# Fitting a nanobody to a bacterial VOC family protein

How does a binder cover oily side chains while also accommodating the charged groups beside them? That is the problem posed by this site on a bacterial VOC family protein, where strands, loops and helices mix both kinds of chemistry. The binder is a nanobody of 124 residues.

Target sequence: ATDSGTFHDFTFTPGVSMIVSCRDQEEIDRYWAGLSAVPEAERCGWCVDRWGVSWQVVPYNIAELMADAATRDKILHMGKIDLTKL

Starting nanobody: QVQLVESGGGLVQTGDSLRLSCAASGRLSSIFLMGWFRQAPGKERELVAAIDWNNPNPYYADFAKGRFTISRDNAKNMLYLRMSSLKPEDTAVYYCAALVIDREGGKYTAEWYWGQGTQVTVSS

This is the structural model for those sequences.
Amino acid sequence: ATDSGTFHDFTFTPGVSMIVSCRDQEEIDRYWAGLSAVPEAERCGWCVDRWGVSWQVVPYNIAELMADAATRDKILHMGKIDLTKL
Amino acid sequence: QVQLVESGGGLVQTGDSLRLSCAASGRLSSIFLMGWFRQAPGKERELVAAIDWNNPNPYYADFAKGRFTISRDNAKNMLYLRMSSLKPEDTAVYYCAALVIDREGGKYTAEWYWGQGTQVTVSS
């Protein structure tokens, strides 16, 4: 089994995971407030809405941010991504 | 574990196009993002382009915008980089990369996995 990770269901259903690519922190905060409904599901820019749909609320340059080891580690310890803490 | 094998590099002329391919295998369900990085002699490895594994939302470094296109074929587990209007400064080893996010003991970890690299040389 792939039991080193709990990634199966949201990554297992990639076609139903919705993505919001955000310009700045204001957009991140706005979409997160409107979407995130399950606190225990909040992680690394992922959240789950009131209907059980998985979302990624990420800045447009998330790949660039995650390329840097220190930044990646900070983001990994976040629920909602907070660019001001990077 | 994720394994990545690049192909498609080579020697081309200024102005040419080239398509790089990356075959991904292993625990693909844990991949958060895939991308291409490059490293020219004497320079640090730099991001070229990336795409969300779950949804096509590509990111491009400034030098790549308008010239390079990242894409994927999820049925074949392939990632591509089409490079057009190539310039000598694009000469580098190009690496396929996958950002894998795993959860162990209630904590999340994130690590990039890298292919072996494929050389692209653009002559004047």

Every structure and binding effect described here is computed, and none is measured. Residues are numbered sequentially along each chain, without an antibody numbering scheme. Each mutant is made from the running best and compared with it, beginning with the starting nanobody. Mutations always refer to the binder.

## The CDR3 loop

True or false: E104Q would boost predicted affinity for the target. False; it stays about level, and the starting design remains the running best. Neither Glu104 nor the neutral glutamine keeps a steady target contact. The pose shifts, but this CDR3 charge seems to matter little.

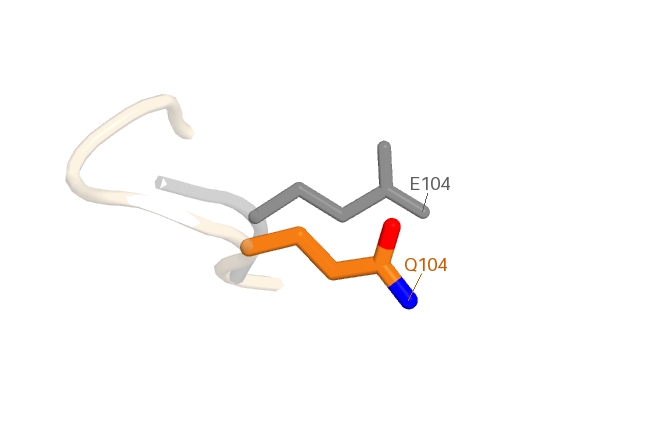
E104Q, with the old binder laid onto the new pose and no target residue near enough to draw; close-ups show old side chains gray, new ones orange and target residues blue. These views use one predicted model apiece and draw its polar contacts as dashes; only those that persist from model to model count as bonds in the text.

Is modelled binding preserved, improved or reduced following I101L? Preserved, and the mutation is left behind. Ile101 only grazes the target's Cys44 and Leu76, whereas leucine rests against Trp46 in a shifted pose. Exchanging these hydrophobic contacts brings no apparent gain.

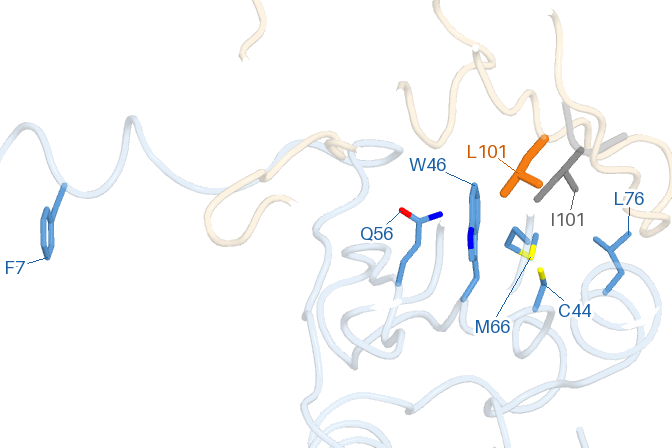
I101L with target residues including Cys44, Trp46 and Leu76.

## CDR2 and the target's strands

Does D52F make this binder stickier in the prediction? Yes, and this mutant becomes the running best. Asp52 holds a carboxylate against the target's oily Ile19. Phenylalanine keeps that contact and, as the pose shifts, reaches the helix residue Ile62. A nonpolar ring plausibly suits these neighbors better than a charge that prefers water.

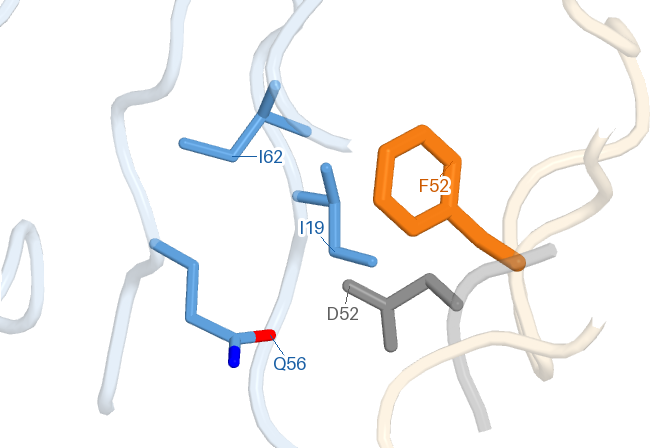
D52F with the target's Ile19, Gln56 and Ile62.

True or false: F52M + N55D + Y108E would raise computed affinity. False; it holds roughly steady, so none is kept. In a shifted pose, Met52 touches the target's Ile19 and Val58 but lacks the Ile62 contact, and Asp55 sits more closely against Ile19 than asparagine does. In CDR3, Glu108 gives up tyrosine's contact with Trp46 and forms a salt bridge with Arg43. Gains and losses may cancel.

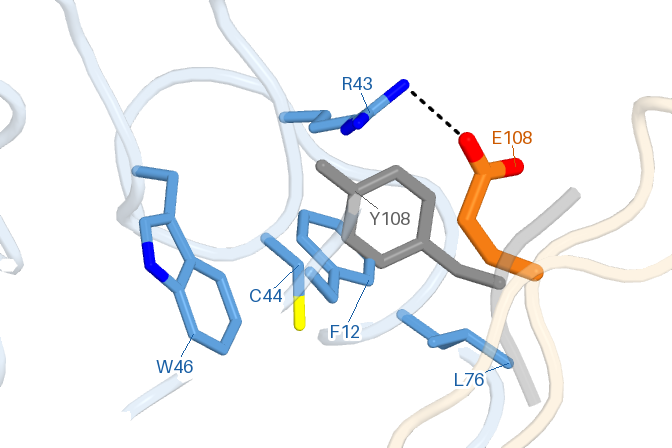
Y108E with target residues including Arg43, Trp46 and Leu76.

## Contacts from CDR3 and CDR1

Does R103T preserve, improve or reduce predicted binding? It preserves it, and the running best is unchanged. Arg103 of CDR3 has no steady partner in this pose, and threonine merely brushes the target's Phe12, so little changes at the interface.

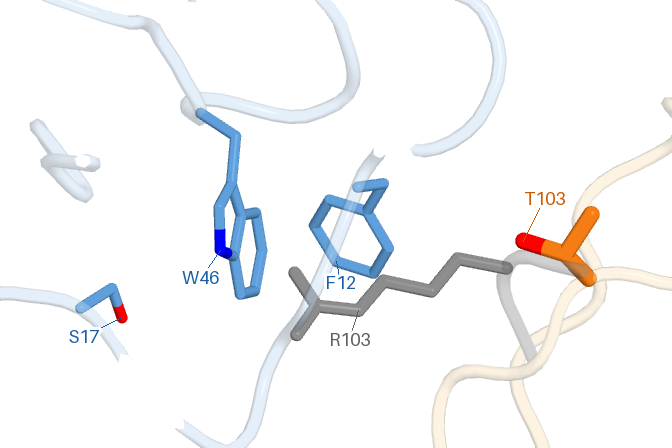
R103T with the target's Phe12, Ser17 and Trp46.

Is the binder expected to be stickier with F32S + L99F + A110M? No, far less sticky, and all are discarded. In the running best, Phe32 of CDR1 lies against the target's Trp46 and Gln56, while CDR3 places Leu99 on Met66 and Ala110 on Arg72 and Leu76. The mutant has no reliable pose. Losing a ring or crowding the helices could each be responsible.

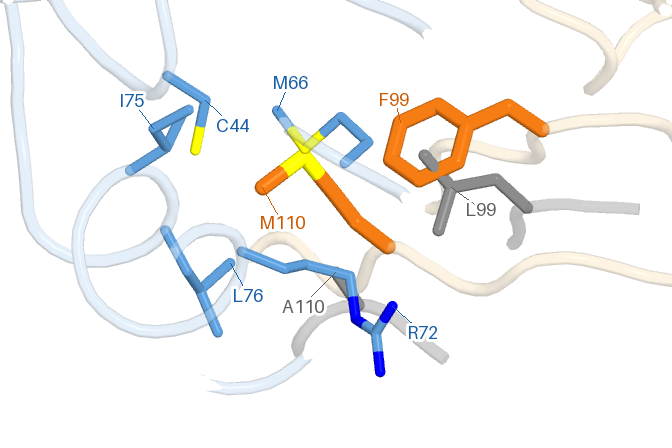
A110M and L99F with target residues including Met66, Arg72 and Leu76.

True or false: L33F would strengthen modelled binding. False; it falls steeply, and leucine stays. Leu33 of CDR1 meets Ala63 on the target's helix. With phenylalanine, the binder cannot be placed with confidence, which suggests that a broad, rigid ring fits poorly here.

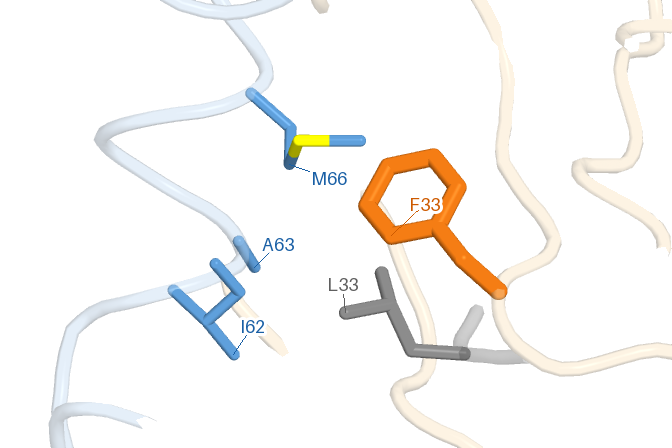
L33F with the target's Ile62, Ala63 and Met66.

Is predicted binding preserved, improved or reduced after Y108M? Improved, and Met108 joins Phe52 in the running best. Tyr108 contacts the target's Arg43, Trp46 and Leu76; methionine keeps Arg43 and Leu76 but trades Trp46 for Cys44. Its flexible, nonpolar chain may settle more easily against this loop.

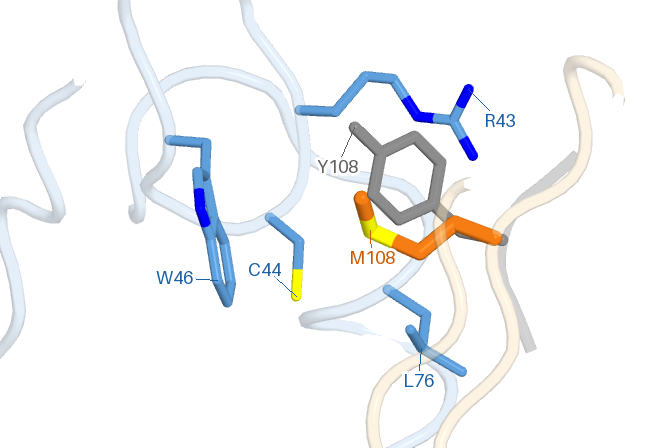
Y108M with the target's Arg43, Cys44, Trp46 and Leu76.

Does K107H make the modelled binder stickier? No, about equally sticky, so lysine remains. Lys107 of CDR3 skims the target's Arg43, and histidine has no lasting contact. Next door, the binder's Met108 gains Trp46 and loses Leu76, apparently an even trade.

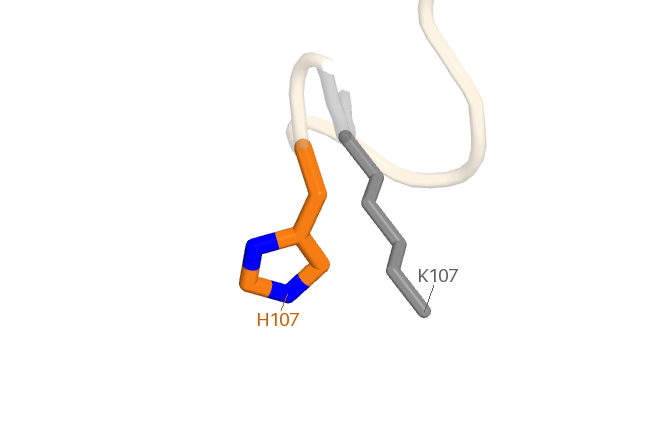
K107H, with no target residue close enough to draw.

## Around the target's Ile62–Ala67 helix

True or false: A50Q + N55W + N57Q in CDR2 would increase predicted affinity. False; it drops sharply, and the mutant is set aside. Ala50 scarcely reaches the target's Ala63, whereas Gln50 packs against it and hydrogen-bonds to the backbone of Tyr60 and Ala63. Trp55 presses on Ile19, which asparagine only grazes, and position 57 stays without a steady partner. The binder's Trp112 gains Ala63, but its Tyr59 loses a hydrogen bond to Glu64. These contacts do not readily explain so large a fall.

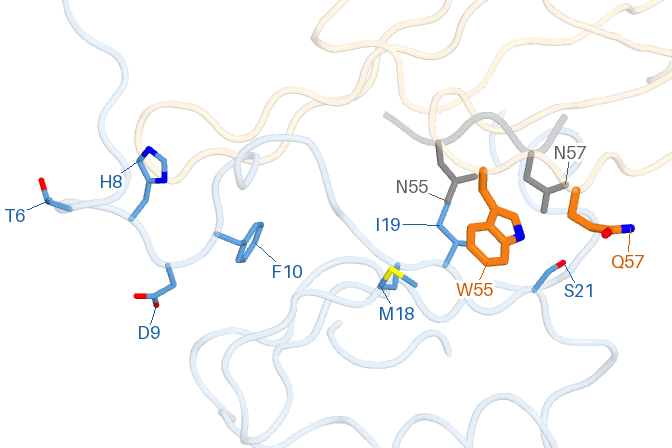
N55W and N57Q with target residues including Met18, Ile19 and Ser21.

Is computed binding preserved, improved or reduced by L33Y + N55D + M108L? Greatly reduced, so the running best stands. The replaced residues touch the target's Ala63 (Leu33), Ile19 (Asn55, lightly) and Arg43, Cys44 and Leu76 (Met108). No dependable pose emerges. The ring at 33 is a suspect, given L33F, but its effect is not isolated.

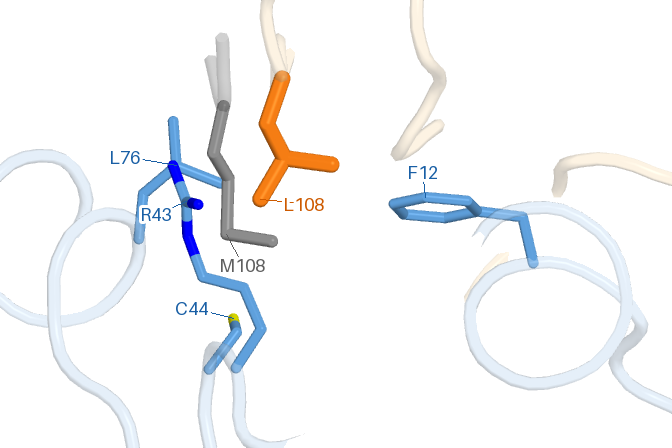
M108L with the target's Phe12, Arg43, Cys44 and Leu76.

Does L99I give a stickier binder in the model? No, a much less sticky one, and it is rejected. Leu99 rests on the target's Met66, while the isoleucine mutant has no trustworthy pose. These side chains are isomers that branch at different points, so shape probably matters here beyond hydrophobicity.

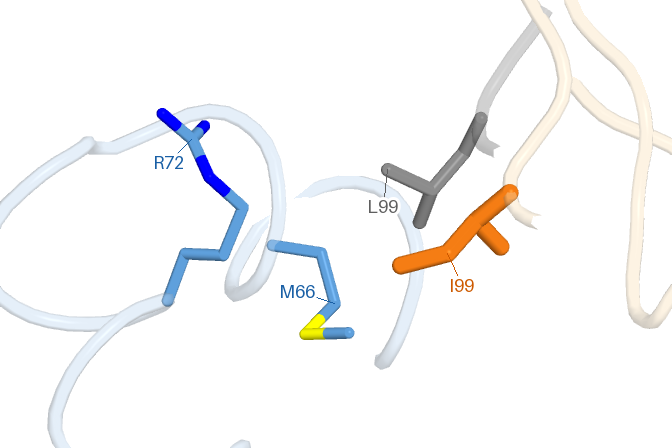
L99I with the target's Met66 and Arg72.

True or false: F52W + N55T + Y59D would boost expected affinity. False; it goes far down, and none is retained. In the running best, Phe52 contacts the target's Ile19, Val58 and Ile62, and Asn55 brushes Ile19. Tyr59, also in CDR2, lies along Tyr60, Asn61 and Glu64, hydrogen-bonding to the last. The mutant's placement is uncertain. An oversized ring at 52 or an acid near Glu64 might contribute.

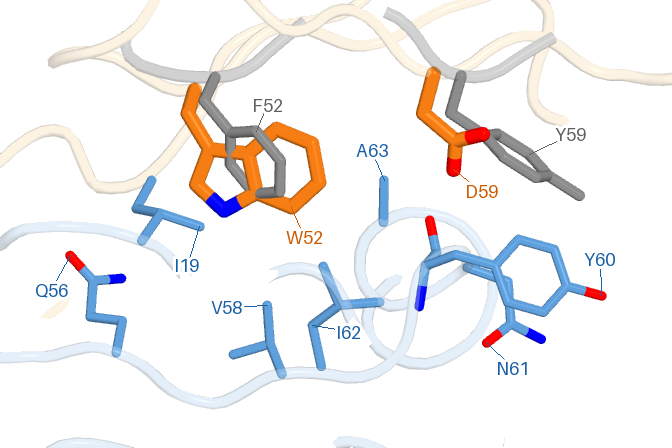
F52W and Y59D with target residues including Ile19, Val58, Tyr60 and Ile62.

## The Arg43 loop and the Ile19 patch

Is modelled binding preserved, improved or reduced following A50Q + D102R + R103E? Improved, and all three enter the running best. Gln50 again replaces alanine's faint contact with packing on the target's Ala63 and hydrogen bonds to the Tyr60 and Ala63 backbone. Position 102 has no steady contact before or after. Arg103, which by now lies on Trp46, gives way to a glutamate that forms a salt bridge with Arg43.

The pose shifts: the binder's Trp112 gains Ala63, Tyr59 loses its Glu64 hydrogen bond, and Met108 loses Leu76. The new polar pairings plausibly help, though no mutation can take sole credit. Since A50Q is tolerated here, its earlier partners N55W and N57Q look the likelier causes of that mutant's decline.

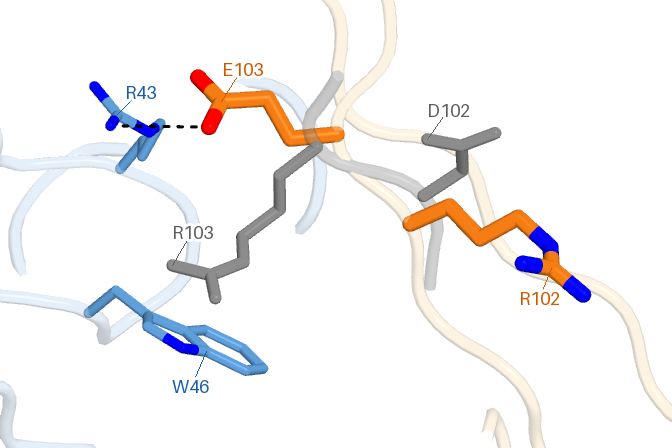
R103E and D102R with the target's Arg43 and Trp46.

Is L33Y + F52V + I101L predicted to make the binder stickier? No, far less sticky, so none carries forward. Beforehand, Leu33 meets the target's Ala63, Phe52 spans Ile19 and Ile62, and Ile101 now rests on Trp46. Afterward, no convincing pose is found. I101L alone is neutral in the starting design, which points tentatively to the ring at 33 or the shortened side chain at 52.

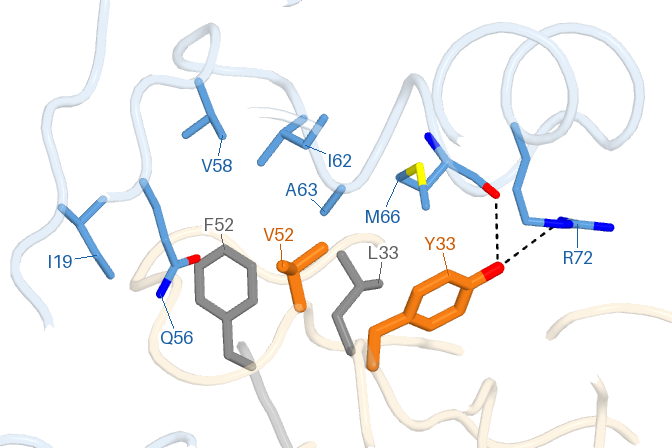
F52V and L33Y with target residues including Ile19, Ile62 and Ala63.

True or false: F52L would raise predicted affinity. False; it declines steeply, and phenylalanine stays. Leucine keeps the target's Ile19 but loses Ile62. The binder's Asn54 gains contact with Ile19 and a hydrogen bond to the Ser17 backbone, without making up the loss. Leucine may be too short to fill this space, which the longer methionine might have partly managed.

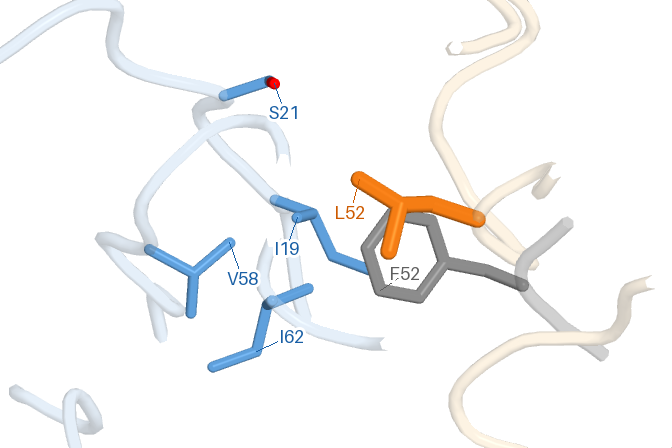
F52L with the target's Ile19, Ser21, Val58 and Ile62.

## The whole interface

The overall best carries A50Q + D52F + D102R + R103E + Y108M. It is predicted to bind far better than the starting nanobody, with a confidently modelled interface.

Final nanobody: QVQLVESGGGLVQTGDSLRLSCAASGRLSSIFLMGWFRQAPGKERELVAQIFWNNPNPYYADFAKGRFTISRDNAKNMLYLRMSSLKPEDTAVYYCAALVIREEGGKMTAEWYWGQGTQVTVSS

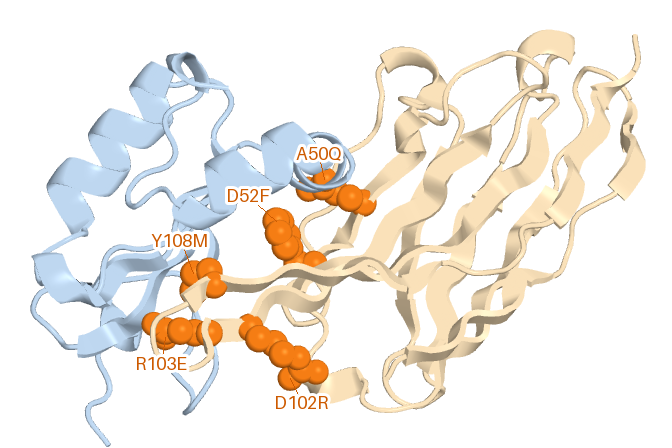
The final complex, with the target pale blue, the binder pale orange and side chains that differ from the start as orange spheres.

## What this target wants

The predictions favor closely fitted nonpolar side chains. On the target's central helix, the binder's Leu33 meets Ala63 and Leu99 meets Met66. Framework residues Phe37 and Leu47 add packing, as does Trp112, which also hydrogen-bonds to the Met66 backbone. Phe52 links the target's Ile19 and Ile62, while the binder's Phe32 and Ile101 cover Trp46. Flexible Met108 suits Arg43 and Cys44, small Ala110 lies against Arg72 and Leu76, and Tyr59 rests along Tyr60 and Asn61.

Glutamine at 50, bonding to the target's backbone, and glutamate at 103, pairing with Arg43, are favored as a group with Arg102. The substitutions tried at 104 and 107 make little difference.

The predictions argue against aromatic rings at 33, isoleucine at 99, and aspartate or leucine in place of Phe52. Valine or tryptophan at 52, phenylalanine at 99 and tryptophan at 55 also warrant caution, although each appears only alongside other mutations.